Engineer: How does the starting nanobody sit on its target, the bacterial UPF0102 protein SAMN02745124_01846?

Target: MSRQRSETGKQGEQLAADFLVAAGYRIVARNYREKCGEIDIIARDGPTWVFIEVKARRSRRYGAPIEAVTSHKQRQISATALLYLSRHGLLEAPARFDVVGIDLADAVRPQIVHLKDAFSTS

Starting nanobody: EVQLLESGGGEVQPGGSLRLSCAASGFTLSIDPMSWYRQAPGKQREWVSVIRRDWSTYYAESVKGRFTISRDNAKNTLYLQMSSLRAEDTAVYYCARFYSESPTTILDSWGQGTLVTVKP

Predicted complex (target, then binder):
Amino acid sequence: MSRQRSETGKQGEQLAADFLVAAGYRIVARNYREKCGEIDIIARDGPTWVFIEVKARRSRRYGAPIEAVTSHKQRQISATALLYLSRHGLLEAPARFDVVGIDLADAVRPQIVHLKDAFSTS
Amino acid sequence: EVQLLESGGGEVQPGGSLRLSCAASGFTLSIDPMSWYRQAPGKQREWVSVIRRDWSTYYAESVKGRFTISRDNAKNTLYLQMSSLRAEDTAVYYCARFYSESPTTILDSWGQGTLVTVKP
Repeated sequence: MSRQRSETGKQGEQLAADFLVAAGYRIVARNYREKCGEIDIIARDGPTWVFIEVKARRSRRYGAPIEAVTSHKQRQISATALLYLSRHGLLEAPARFDVVGIDLADAVRPQIVHLKDAFSTS
Repeated sequence: EVQLLESGGGEVQPGGSLRLSCAASGFTLSIDPMSWYRQAPGKQREWVSVIRRDWSTYYAESVKGRFTISRDNAKNTLYLQMSSLRAEDTAVYYCARFYSESPTTILDSWGQGTLVTVKP
């Protein structure tokens, strides 16, 4: 993330975390960093370990779909998640990669869209 | 069409109590998780509480032990019982629905809000 959108991104990450808790997830870590990349949110969905990229923006008028995570970013997240799982002895645990998109153009009615299994590691 | 209508807000003294209601129409309230959120002046909207299909409830740490979420499935109505109110609880309170259609879950259904003001 070369350009800093700290206020919008910070708002979005907190909204995503709250949304996930309300949806029944347990938040395990936020802003997990390795040299190969960063994961915005690590959560549990029952037995499944969920690695979540948060995409926040102030897009206008159109309910734009969740932006696709670039191939480069997918590789960074996947490598980072693998290190996390390895360090915690979780290589056999079920895991997946999700995206939470947050549209803050209407502050009164923010839109939050959660996409399960947004990409895969194979 | 989905509609959420909050009511029960008002002015209350510190230590007081209020009960908020959220009347839902256009969907069956008991199927999806239902939440309360709040937004204080100048702050971002924050999550307060959730009640899930299986009746399990969860609370933000700032309100745990003071607020109780519940629902009445026959009336299709969500409630928030607030007690031991503090000045920092002053906010507009919103109910929200989590609509799920795999693989997507969307939170875009909000009421207009009901104002709670806690003043000495």

Analyst: Its CDR3 pairs with a target strand through backbone hydrogen bonds, while binder W47, V50 and F98 cover a target helix around A22. Numbering is sequential along each chain. Every structure and outcome here is a prediction, with no binding measurements behind it.

Engineer: In CDR3, I106 rests against target V113. What does I106Y do?

Analyst: It is computed to be favorable and becomes the incumbent. Tyrosine keeps that contact, perhaps covering the strand more broadly, although binder R52 leaves target G24.

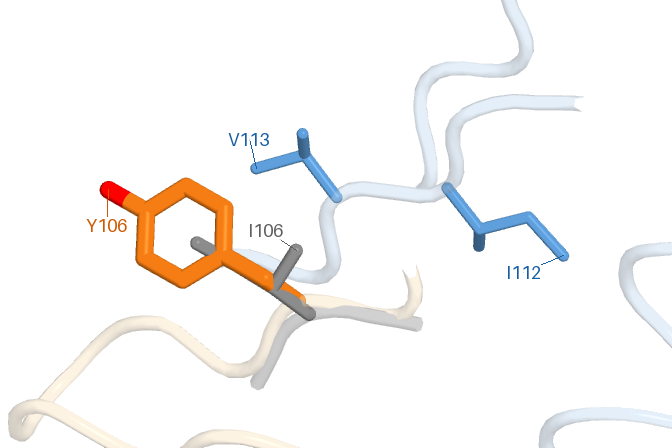
I106Y beside target I112 and V113, with the old side chain gray, the new one orange and target residues blue. Only one of the repeated predictions is pictured each time, with dashes for its possible hydrogen bonds; the text goes by what most predictions agree on, which may be fewer bonds.

Engineer: Binder L107 touches target F19 and I112 and bonds to the latter's backbone. What about L107Y?

Analyst: That is computed to be strongly unfavorable. No reliable pose emerges, possibly because tyrosine is too bulky for leucine's niche.

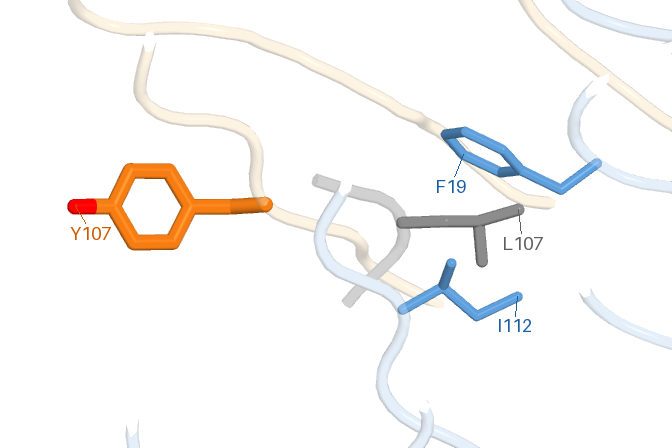
L107Y laid onto the earlier pose, with target F19 and I112.

Engineer: And L107I, at the same spot?

Analyst: It is computed to be unfavorable. Isoleucine reaches target F19 but loses both the packing and the backbone bond with I112. Branching near the backbone may spoil the fit.

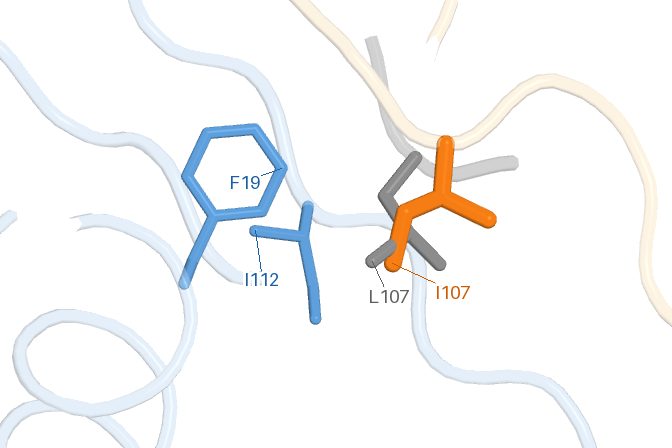
L107I with target F19 and I112.

Engineer: Binder D108 makes a backbone hydrogen bond to target Q111. How does D108H fare?

Analyst: It is computed to be roughly neutral, so the incumbent stays. In a shifted pose, histidine meets target L15 and bonds with the P110 backbone. Binder P33 and Y37 gain helix contacts, while R45 loses target V108 and W47 loses target D18, so gains and losses may cancel.

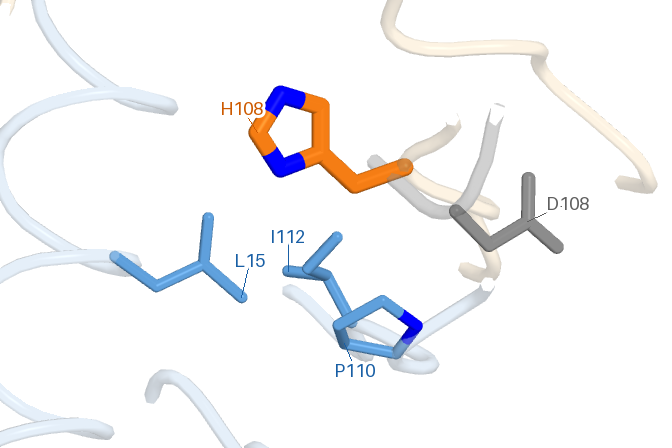
D108H with target L15, P110 and I112, the old binder laid onto the new pose.

Engineer: T104S+D108T changes that aspartate along with binder T104, which only grazes target V113, H114 and L115. What happens?

Analyst: The pair is computed to be strongly unfavorable. The pose moves, and serine gains a backbone bond with target H114, but threonine merely brushes the target, without the Q111 bond. Binder R45 again loses target V108. Neither mutation can be blamed separately.

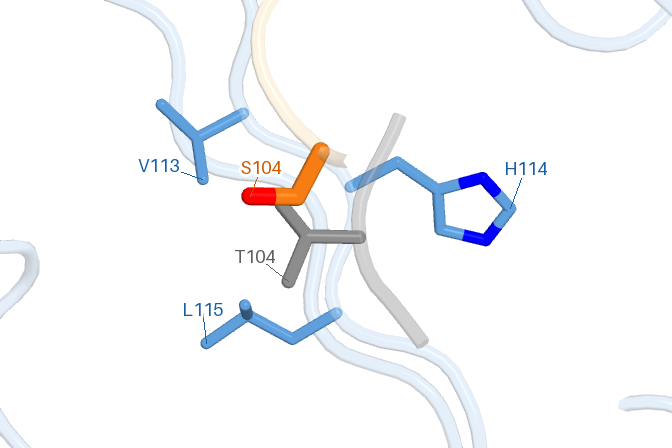
T104S with target V113, H114 and L115.

Engineer: In CDR3, P103 lies against target L115 and bonds with the K116 backbone. What of P103I?

Analyst: This variant is computed to be strongly unfavorable. Both interactions persist, so the contacts don't explain it. Proline's rigidity may help shape the loop.

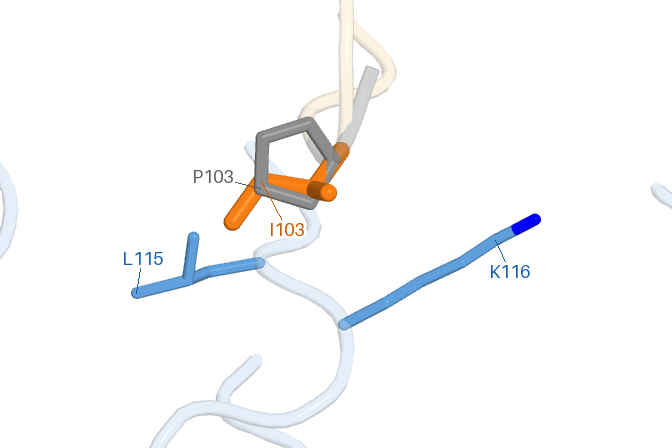
P103I with target L115 and K116.

Engineer: Binder T105 touches target F19 and pairs with the H114 backbone. How about T105N?

Analyst: It is computed to be highly unfavorable, with no dependable pose. Threonine suits an extended strand and offers the aromatic ring a methyl group; asparagine probably serves neither role well.

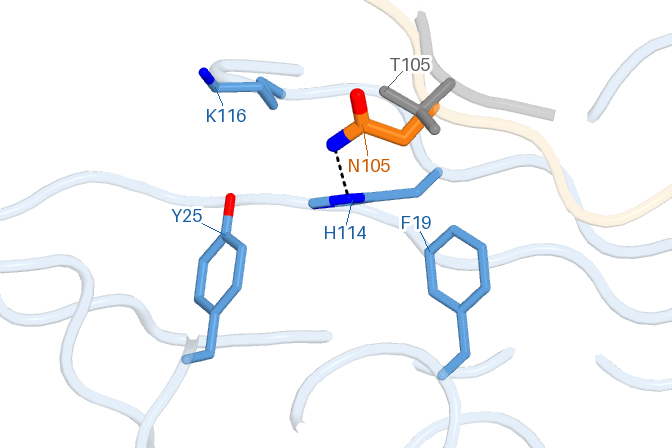
T105N with target F19, Y25, H114 and K116.

Engineer: Binder F98 covers target F19, A22 and A23. What if it changes together with the proline, in F98I+P103I?

Analyst: The combination is computed to be strongly unfavorable, and the binder's placement becomes uncertain. P103I is already costly alone, so the effect of losing the ring is unclear.

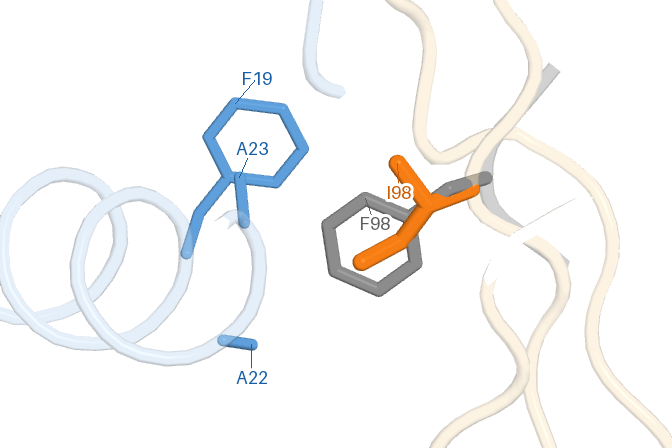
F98I with target F19, A22 and A23.

Engineer: Over in CDR2, V50 sits on target A22. What does V50M give?

Analyst: A change computed to be very unfavorable, without a settled pose. Methionine may be too long for such a close approach to the helix.

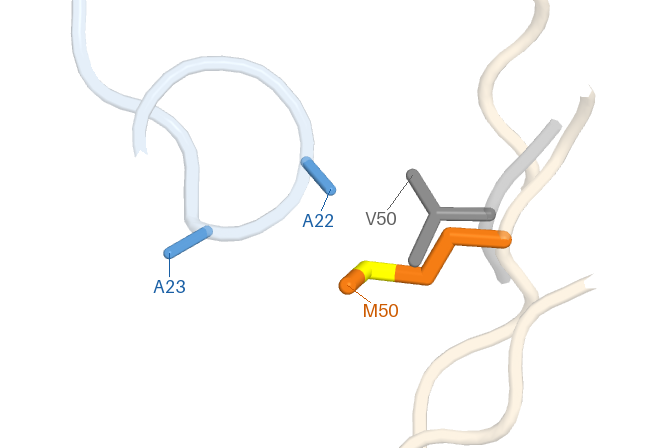
V50M with target A22 and A23.

Engineer: The incumbent's Y106 contacts target V113. What about Y106L?

Analyst: Leucine is computed to be strongly unfavorable. No trustworthy pose results, suggesting that hydrophobicity alone is insufficient here.

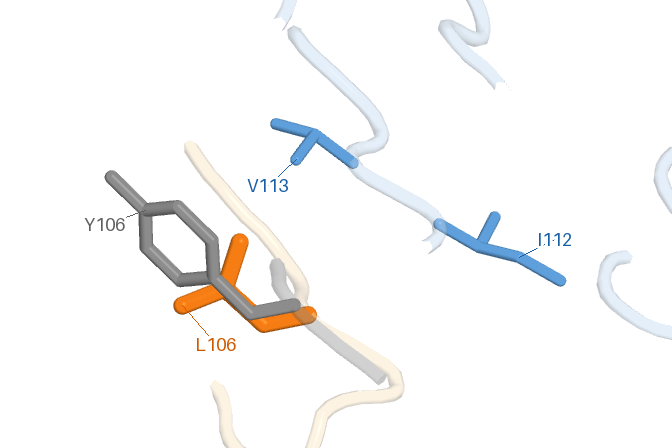
Y106L with target I112 and V113.

Engineer: Back at binder T105, beside target F19 and H114, how does T105Q do?

Analyst: It is computed to be strongly unfavorable and leaves the docking unresolved. Both amides fare poorly, which fits a preference for threonine's compact, branched shape.

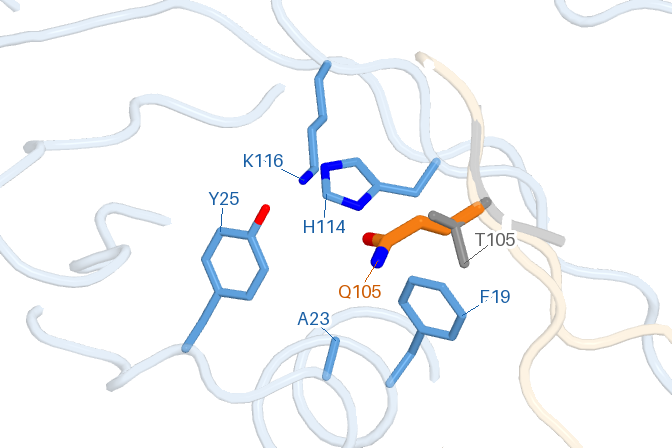
T105Q with target F19, A23, Y25, H114 and K116.

Engineer: V50L+Y106H replaces the residues touching target A22 and V113. What is the result?

Analyst: Together they are computed to be highly unfavorable, with no clear placement. Leucine might crowd the helix, or histidine might cover the strand poorly; this variant cannot separate the two.

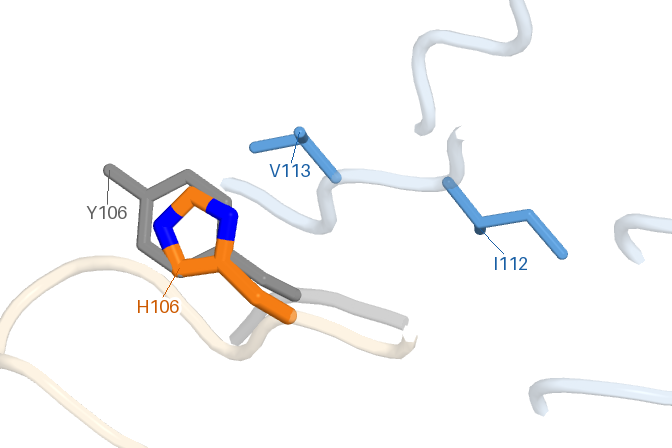
Y106H with target I112 and V113.

Engineer: And Y106N, again opposite target V113?

Analyst: Asparagine is computed to be strongly unfavorable, and the pose is uncertain. Tyrosine and the original isoleucine both favor strand geometry more than leucine or asparagine do, which may explain the pattern.

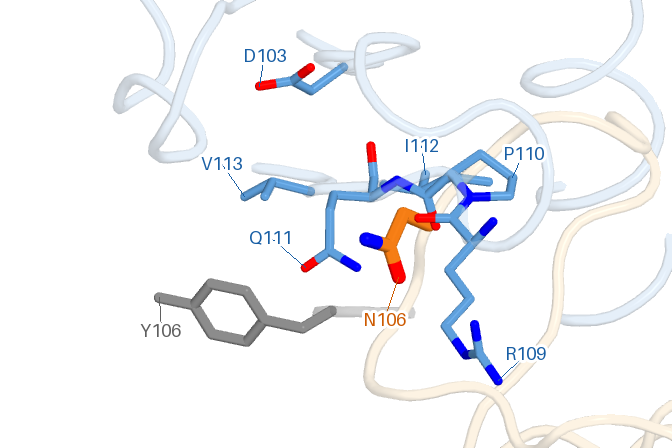
Y106N laid onto the earlier pose, with target D103 and R109 through V113.

Engineer: Y58 in CDR2 has no persistent contact with the target. What does Y58A do?

Analyst: It is computed to be favorable and joins I106Y in the incumbent. Alanine makes no lasting contact either, so the interface offers no direct explanation.

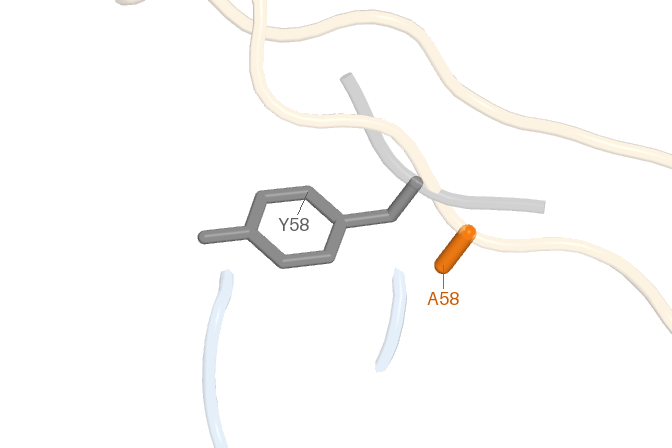
Y58A, with no target residue near enough to draw.

Engineer: Binder L107 still engages target F19 and I112, while D108 now only skims target Q111. What about L107Y+D108R?

Analyst: This pair is computed to be strongly favorable and is carried forward. The pose shifts: tyrosine lies along target R109, P110 and Q111, hydrogen bonding to Q111, and arginine forms a salt bridge with target D18. Binder Y37 also bonds to D18 and P33 meets target A22, while framework Q44 and R45 lose their contacts.

L107Y alone fares badly, albeit without Y58A. Arginine may therefore stabilize an arrangement that gives tyrosine room, but no variant isolates D108R.

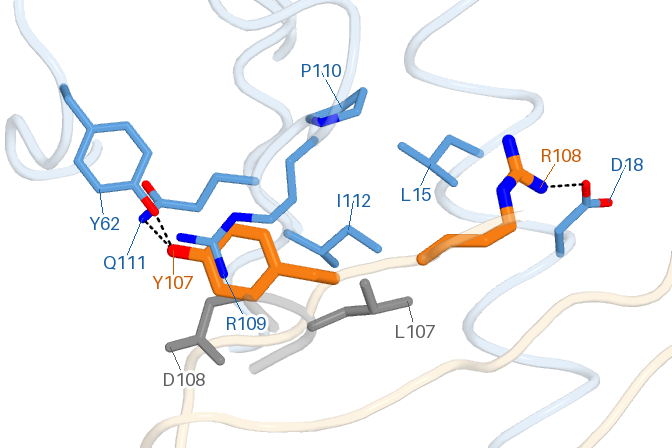
L107Y+D108R with target L15, D18, Y62 and R109 through I112.

Engineer: Binder F98 now touches target L15, D18, F19, A22 and I112, and R108 holds that salt bridge. How does F98Y+R108I compare?

Analyst: It is computed to be unfavorable. Isoleucine contacts target I112 and bonds with the P110 backbone, but the salt bridge disappears, and the new tyrosine retains only target F19 and A22. The lost charge, the added hydroxyl or both could be responsible.

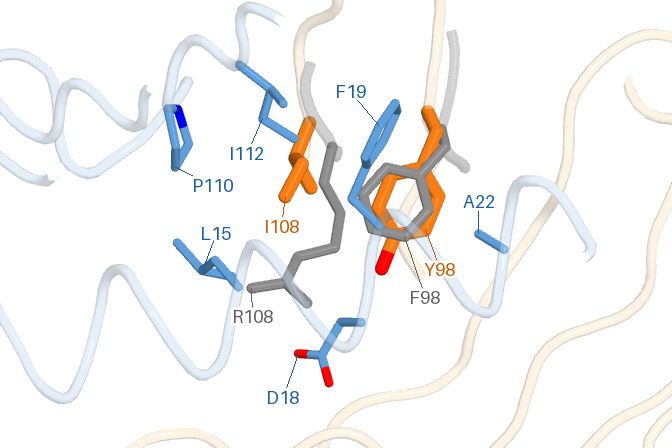
F98Y+R108I with target L15, D18, F19, A22, P110 and I112.

Engineer: Which design comes out best overall?

Analyst: Y58A+I106Y+L107Y+D108R, which is computed to be strongly favorable relative to the start and has a confidently predicted interface.

Final nanobody: EVQLLESGGGEVQPGGSLRLSCAASGFTLSIDPMSWYRQAPGKQREWVSVIRRDWSTAYAESVKGRFTISRDNAKNTLYLQMSSLRAEDTAVYYCARFYSESPTTYYRSWGQGTLVTVKP

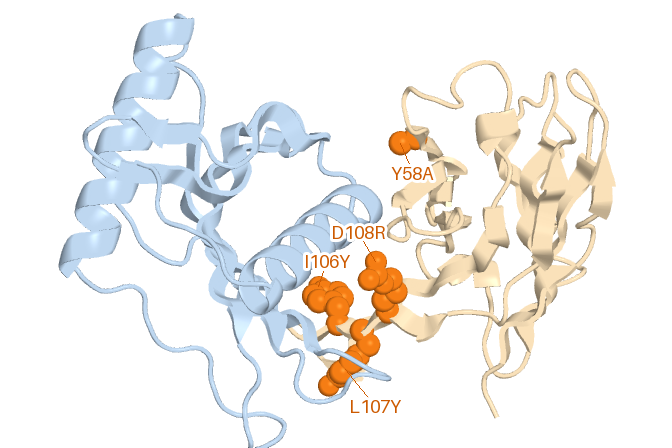
The final complex, with the target pale blue, the binder pale orange and side chains that differ from the start as orange spheres.

Engineer: So what does this target want from a binder?

Analyst: The predictions favor a CDR3 that pairs with the target strand while covering the neighboring helix. In the final pose, binder T104 and Y106 make the backbone bonds to target H114 and I112, taking over from T105 and L107. Aromatic F98 and Y106 cover hydrophobic target F19 and I112, and compact P33 and V50 fit against target A22.

Around that core, they favor complementary polar groups: binder R108 and Y37 at target D18, E101 and Y99 at target R109, and Y107 at target Q111.

They disfavor methionine at binder position 50, isoleucine at 103, amides at 105, and leucine or asparagine at 106. Those warnings come from the earlier pose, however, and position 107 shows that a side chain disfavored alone can belong to a favored combination.